Researcher: The target is a bacterial HNH endonuclease: MAKGYKANKERQEDIGTFGKAIGKRAGFKCEWCESKEDLRVWDHQPDLPPAMETLAMLCRQCRELADDRKADANELRSIRNALWSDIPAVAEGAAKVLAQCKESWVRDAIEQSFIDESLKAELLARSQIWK

The starting nanobody, numbered sequentially along its chain, is: QVQLVESGGGSVQAGGSLRLSCAASGSIDSVNTMGWFRQAPGKEREGVAALSTFDDSTYYADSVKGRFTVSLDNAKNTVYLQMNSLKPEDTALYYCAASLSFDPKSLDPSRYDYWGQGTQVTVSA

Co-folded model of the target and the binder:
Amino acid sequence: MAKGYKANKERQEDIGTFGKAIGKRAGFKCEWCESKEDLRVWDHQPDLPPAMETLAMLCRQCRELADDRKADANELRSIRNALWSDIPAVAEGAAKVLAQCKESWVRDAIEQSFIDESLKAELLARSQIWK
Amino acid sequence: QVQLVESGGGSVQAGGSLRLSCAASGSIDSVNTMGWFRQAPGKEREGVAALSTFDDSTYYADSVKGRFTVSLDNAKNTVYLQMNSLKPEDTALYYCAASLSFDPKSLDPSRYDYWGQGTQVTVSA
Repeated sequence: MAKGYKANKERQEDIGTFGKAIGKRAGFKCEWCESKEDLRVWDHQPDLPPAMETLAMLCRQCRELADDRKADANELRSIRNALWSDIPAVAEGAAKVLAQCKESWVRDAIEQSFIDESLKAELLARSQIWK
Repeated sequence: QVQLVESGGGSVQAGGSLRLSCAASGSIDSVNTMGWFRQAPGKEREGVAALSTFDDSTYYADSVKGRFTVSLDNAKNTVYLQMNSLKPEDTALYYCAASLSFDPKSLDPSRYDYWGQGTQVTVSA
């Protein structure tokens, strides 16, 4: 907790230099749910150098979902369209959150998406493990 | 790491003017919103003004609209609060704050990540 907090804050400052470019790409809205509340750059790949394809603009609620808070049904529906983004941080990040839900529409959406095939296979296999 | 240092506070008679300055240093390229807050004794800290570093748009608390102006000098990395037509109820400790968030209409202090130590403004009748 303490180690991750300090490293995360320094990382957030580093990725903040991309902020205006990411904001312009996102139309100054959350790239998952389109909310305008408390938008910050979010880092999909914290172990890699920050880049436009590894960063997303997310509202506070979606950043909480990315940090493993359980999503309710409305939240899952609100981020479904992010799967169709050509930005990996947006599509793959949303897919990981959606994979919390075992409903068939989620599985179908992930299957039909164009996210990385290795990630897609991992997420779909996880659903079958939970039977 | 963003450091904020306020200056320009002081005592002034009602109807007078003061200009506060907030010098920003450190990782300032990551800052997307600057704000001014104030806190009077026994009261909660309240938002006064906010400015987006992206497009320079501004937002004001109703109690200061038309009297206060927030502005940014990018060359000096300094944000200003011009306070005109001051009233005794403007007496407070004034804080500069910076946010990584793109929400310039937020006067909610929980949205701000870095804070200065404050500068006192006292307005006598």

Modeller: All structures and binding effects here are inferred by computation rather than observed.

Researcher: Binder Phe102, in CDR3, rests against target Gly19, Lys20, Phe28 and Met57, and forms a backbone hydrogen bond with Leu39. Is tryptophan in place of Phe102 an improvement or a regression?

Modeller: A predicted regression. The candidate has no reliable placement on the target, perhaps because the larger rings overfill this patch.

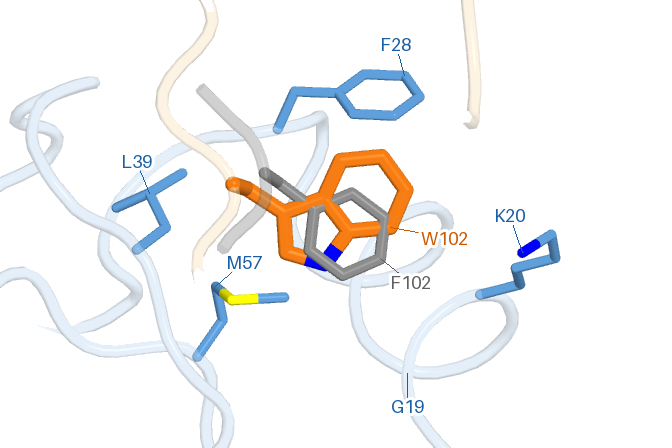
Tryptophan replacing Phe102 near target Gly19, Lys20, Phe28, Leu39 and Met57, with the old side chain gray, the new orange and target residues blue. Each close-up shows one of several predicted models, with close polar atoms joined by dashes; a bond that most other predictions lack is treated as absent in the text.

Researcher: In CDR2, Phe54 lies against target Lys20 and Phe28. Does glutamine in place of Phe54 sacrifice binding strength?

Modeller: Yes, predicted strength falls sharply, and no convincing complex emerges. A polar amide probably cannot replace a ring against phenylalanine and lysine's hydrocarbon stem.

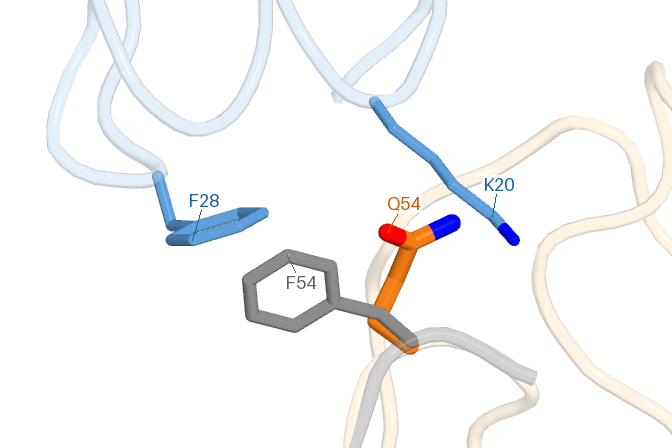
Glutamine replacing Phe54, with target Lys20 and Phe28.

Researcher: Ser27, in CDR1, hydrogen-bonds to target Glu13. Would tyrosine in place of Ser27 make the binder better?

Modeller: Probably not; predicted binding is about unchanged. Tyrosine leans on Glu13 instead, apparently an even trade for the hydrogen bond. Serine stays.

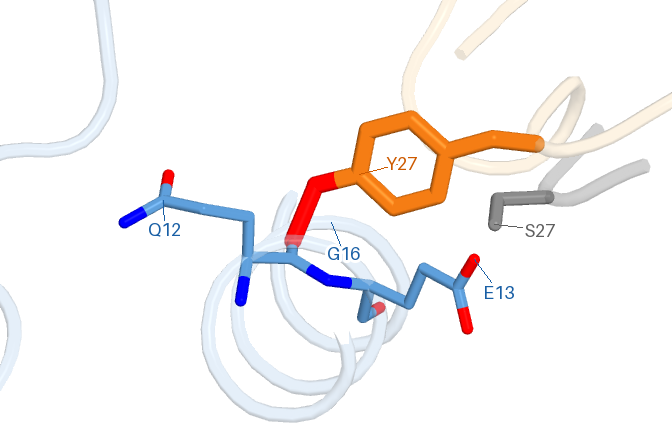
Tyrosine replacing Ser27, with target Gln12, Glu13 and Gly16.

Researcher: CDR3's Leu100 only grazes target Leu39 and Arg40. True or false: phenylalanine in place of Leu100 strengthens binding.

Modeller: True, predicted binding improves, and this candidate becomes the parent. The ring reaches Glu13 on the target's helix, and that added surface may explain the gain. Binder Phe102 also picks up packing against target Leu39, while binder Ser101 loses its hydrogen bond to that residue's backbone.

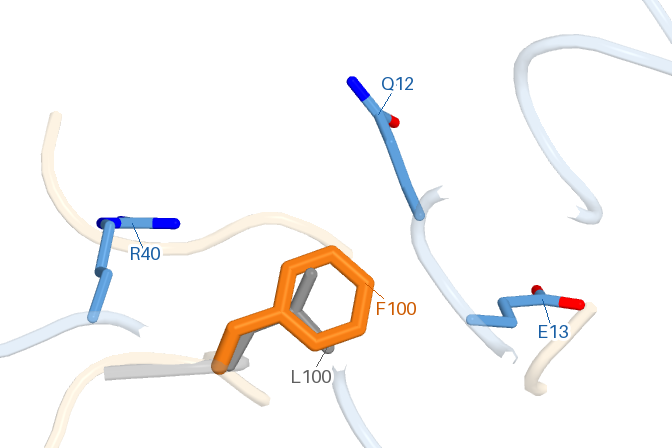
Phenylalanine replacing Leu100, with target Gln12, Glu13 and Arg40.

Researcher: The backbone of CDR1's Val31 hydrogen-bonds to target Lys20. Can you tell me whether tryptophan in place of Val31 damages the interface?

Modeller: Yes, binding is expected to suffer badly, with no dependable binding position. Losing a backbone contact is no obvious consequence of this swap, but the bulk might distort the loop.

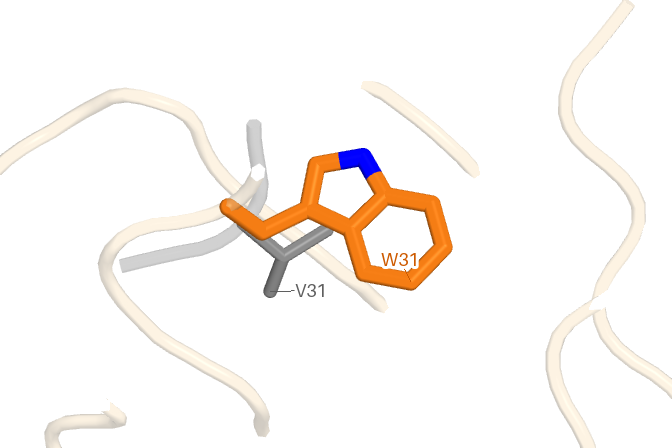
Tryptophan replacing Val31, with no target residue near enough to draw.

Researcher: Ser101, in CDR3, hydrogen-bonds to target Asp38 and sits against Arg40. I'm curious whether asparagine in place of Ser101 holds the target more firmly than the parent does.

Modeller: No, far less firmly in the prediction, which leaves the complex unresolved. Asparagine can hydrogen-bond too, but may be too long for this spot.

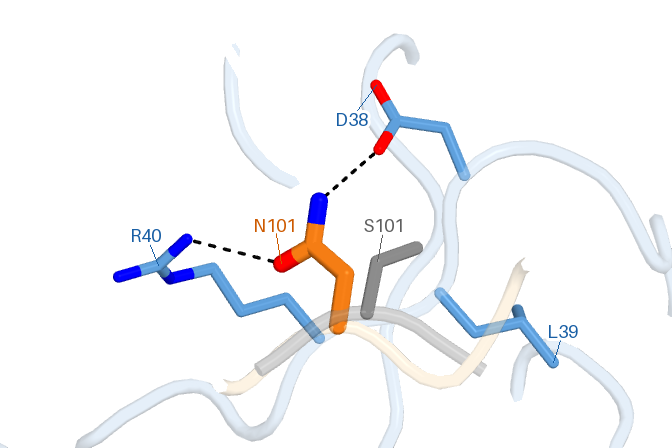
Asparagine replacing Ser101, with target Asp38, Leu39 and Arg40.

Researcher: CDR1's Asn32 hydrogen-bonds to target Lys20. Is histidine in place of Asn32 a step forward or back?

Modeller: A predicted step forward, giving a new parent. Histidine hydrogen-bonds to the backbone of target Gly16 and lies against Gly19. Glycines leave the helix backbone exposed, which plausibly suits a flat, polar ring. Binder Ser101 regains its bond to target Leu39, although binder Val31 loses its bond to Lys20 and Phe102 its packing on Leu39.

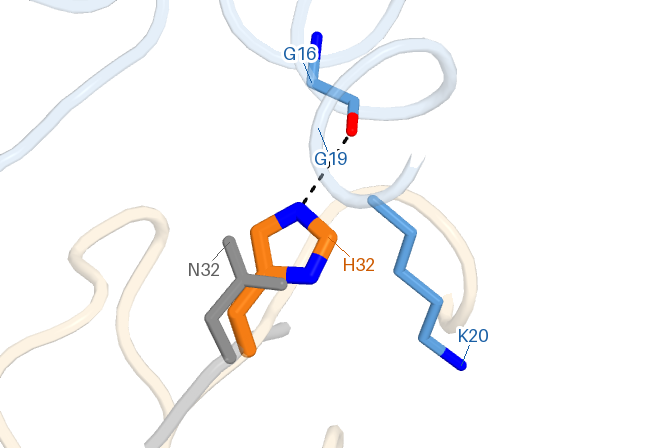
Histidine replacing Asn32, with target Gly16, Gly19 and Lys20.

Researcher: Asp113, in CDR3, forms a salt bridge with target Arg40 and a backbone hydrogen bond to Lys9. Does serine in place of Asp113 cost binding strength?

Modeller: Yes, the predicted cost is large, and the candidate finds no trustworthy fit. Short, neutral serine cannot make the salt bridge, which is probably an important anchor.

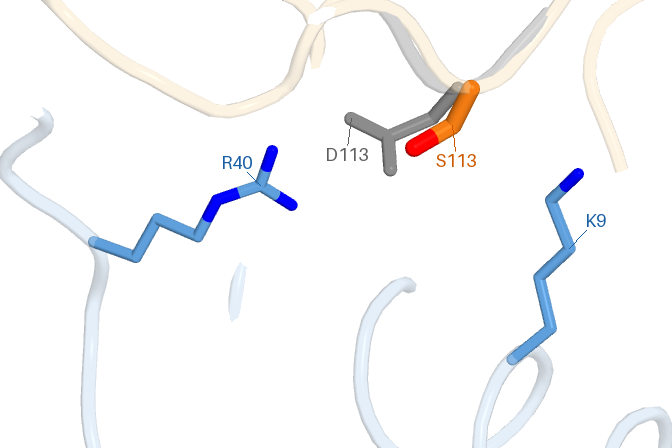
Serine replacing Asp113, overlaid on the parent's pose, with target Lys9 and Arg40.

Researcher: Binder Phe102 now touches target Gly19, Phe28 and Met57, and still has its backbone bond to Leu39. Would leucine in place of Phe102 help?

Modeller: Probably, yes; predicted binding improves, and this becomes the parent. Leucine keeps the Phe28, Met57 and Leu39 contacts but drops Gly19. The contacts alone don't explain the gain, though a smaller hydrophobic side chain may fit more comfortably, consistent with the result for tryptophan.

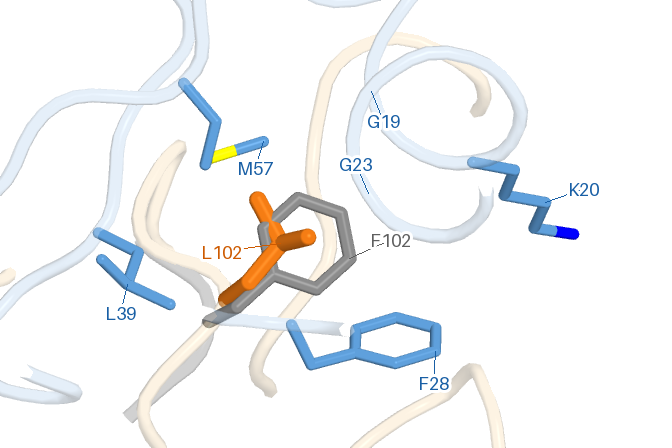
Leucine replacing Phe102, with target Gly19, Lys20, Gly23, Phe28, Leu39 and Met57.

Researcher: CDR1's Ser30 nestles against target Glu13 and Gly16. True or false: glycine in place of Ser30 tightens binding.

Modeller: False; computed binding is much weaker. Glycine merely brushes target Gly16 and Thr17. Binder Asp29 gains contact with Thr17, but in CDR3, Ser101 loses its bond to target Leu39 and Asp103 loses hold of target Asp38. Removing the side chain may loosen the loop and shift the whole binder.

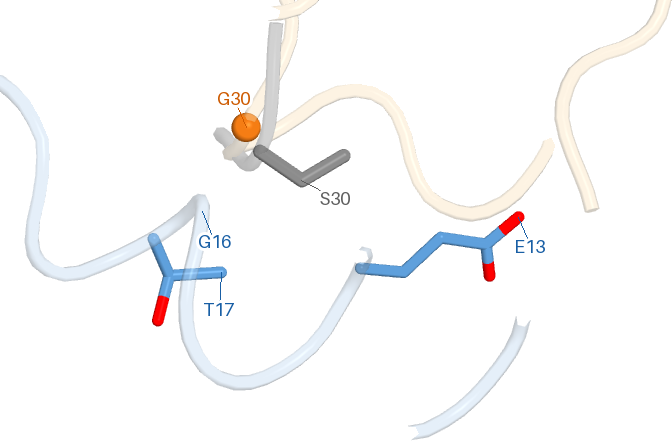
Glycine replacing Ser30, with target Glu13, Gly16 and Thr17.

Researcher: In this parent, Phe100 covers target Lys9, Gln12 and Glu13. Does restoring leucine in place of Phe100 harm the interface?

Modeller: Yes, modelled binding suffers greatly. Leucine reaches only Gln12, and binder Asp103 stops packing against target Asp38. The broad ring seems needed to span the stems of those three long side chains.

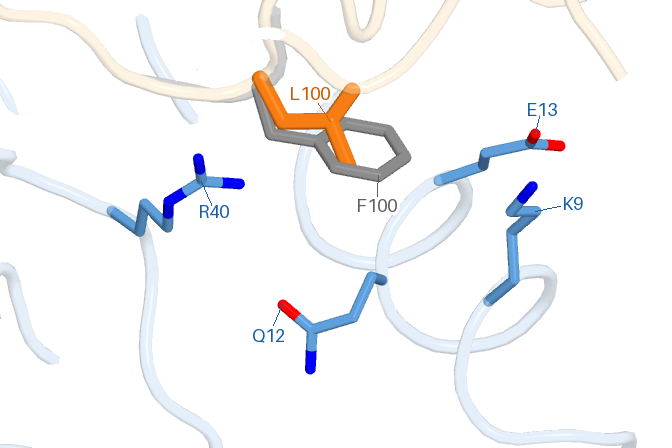
Leucine replacing Phe100, with target Lys9, Gln12, Glu13 and Arg40.

Researcher: Those three target residues are polar. Would serine in place of Phe100 leave the target bound more firmly?

Modeller: No, much less firmly, by prediction. Serine hydrogen-bonds to target Arg40, while binder Asp29 and Leu102 gain contact with Thr17 and Gly19, respectively. But the ring's packing disappears, along with binder Asp113's bond to target Lys9 and binder Tyr114's packing against Lys9 and Glu13. The ring probably supports these neighbouring contacts too.

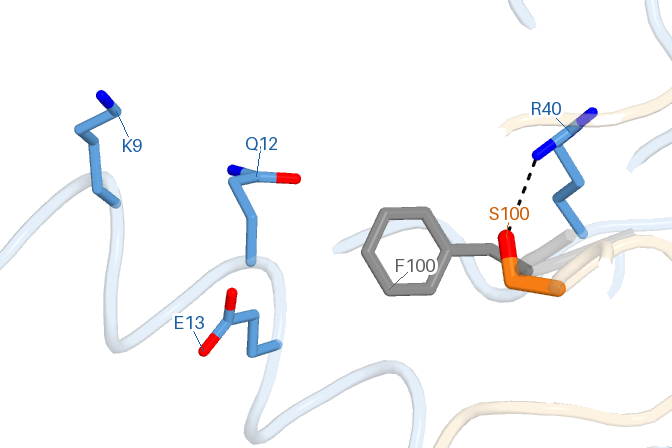
Serine replacing Phe100, with target Lys9, Gln12, Glu13 and Arg40.

Researcher: Binder Ser101 hydrogen-bonds to target Asp38 and the Leu39 backbone, and touches Arg40. Is alanine in place of Ser101 an improvement or a regression?

Modeller: A predicted regression. Alanine still touches Arg40 but loses both hydrogen bonds, and binder Asp103 loses its bond and packing with target Asp38. Taken with asparagine, this suggests the position needs both small size and a hydroxyl.

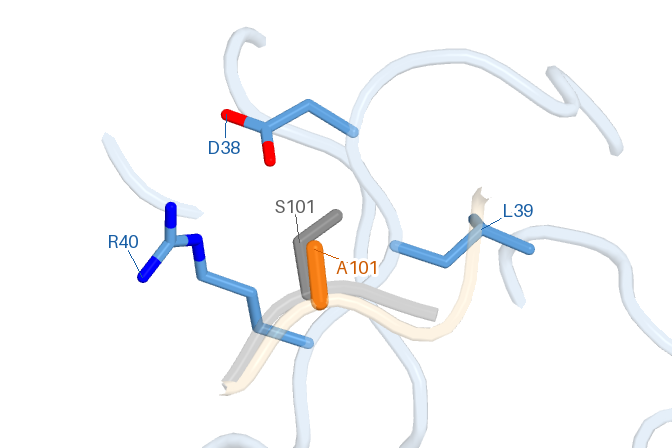
Alanine replacing Ser101, with target Asp38, Leu39 and Arg40.

Researcher: Does histidine in place of Ser30, the binder residue against target Glu13 and Gly16, give up binding strength?

Modeller: Yes, a great deal in the prediction, and the binder's placement becomes uncertain. There may be room beside the helix for a small side chain, which glycine lacks, but not for a ring.

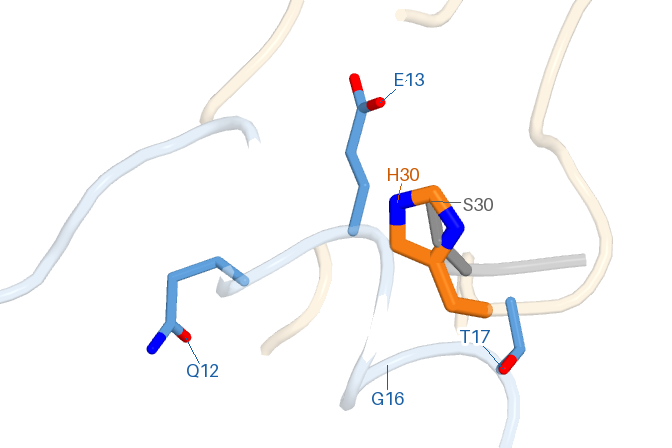
Histidine replacing Ser30, overlaid on the parent's pose, with target Gln12, Glu13, Gly16 and Thr17.

Researcher: Binder Leu102 contacts target Phe28 and Met57, with a backbone bond to Leu39. Would threonine in place of Leu102 make a better binder?

Modeller: Probably not; predicted binding is far worse. The backbone bond survives, but both hydrophobic contacts vanish. Threonine is likely too short and polar for this patch.

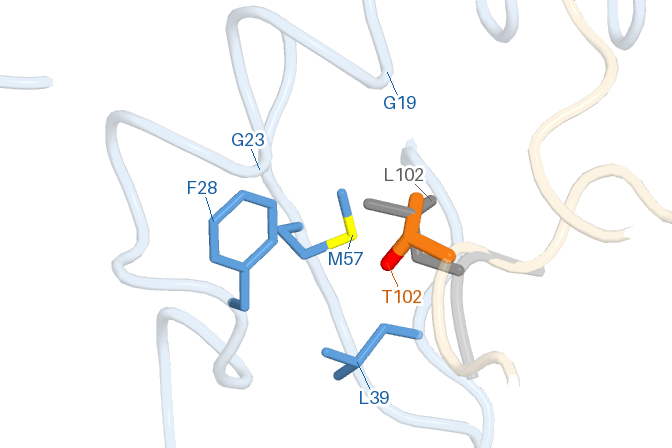
Threonine replacing Leu102, with target Gly19, Gly23, Phe28, Leu39 and Met57.

Researcher: CDR1's Asp29 only skims target Gly16 and Thr17. True or false: tyrosine in place of Asp29 strengthens binding.

Modeller: False; predicted binding weakens. Tyrosine skims the same two residues, so the contacts don't explain the decline.

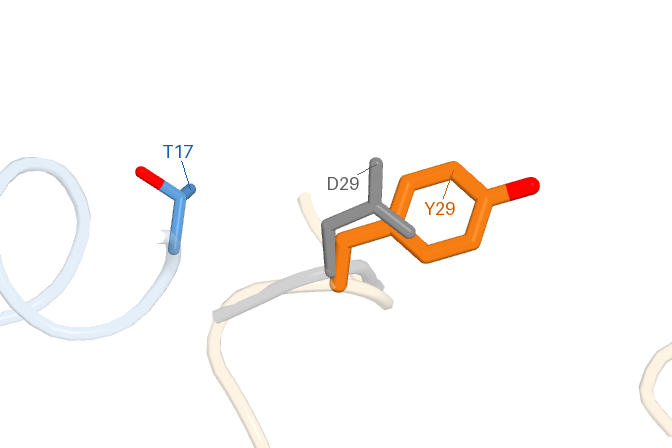
Tyrosine replacing Asp29, with target Thr17.

Researcher: Which design comes out best overall?

Modeller: The one carrying three mutations: histidine in place of Asn32, phenylalanine in place of Leu100 and leucine in place of Phe102. It has a confidently modelled interface and is predicted to bind far better than the start.

Its sequence is: QVQLVESGGGSVQAGGSLRLSCAASGSIDSVHTMGWFRQAPGKEREGVAALSTFDDSTYYADSVKGRFTVSLDNAKNTVYLQMNSLKPEDTALYYCAASFSLDPKSLDPSRYDYWGQGTQVTVSA

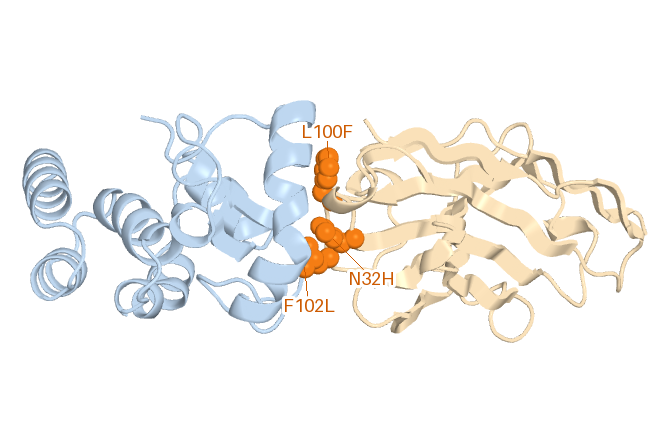
The final complex, with the target pale blue, the binder pale orange and the mutated side chains as orange spheres.

Researcher: What does this target want from a binder?

Modeller: The predictions favor hydrophobic side chains of well-matched size: a ring at binder position 100 across target Lys9, Gln12 and Glu13, leucine at 102 against Phe28 and Met57, and phenylalanine at 54 against Lys20 and Phe28. Along the helix, they favor a small serine at binder position 30 and histidine at 32, facing the target's glycines, while 27 accepts serine or tyrosine.

They also favor keeping the polar anchors: binder Ser101 bonded to target Asp38 and Leu39, and binder Asp113 paired with target Arg40. Binder Arg111 forms another salt bridge, with target Glu37, though no candidate tests it.

In the binder, they argue against extra bulk at 29, 30, 31 and 101, tryptophan at 102, polar replacements at 54, 100 and 102, and stripping the hydroxyl from 101, the side chain from 30 or the charge from 113.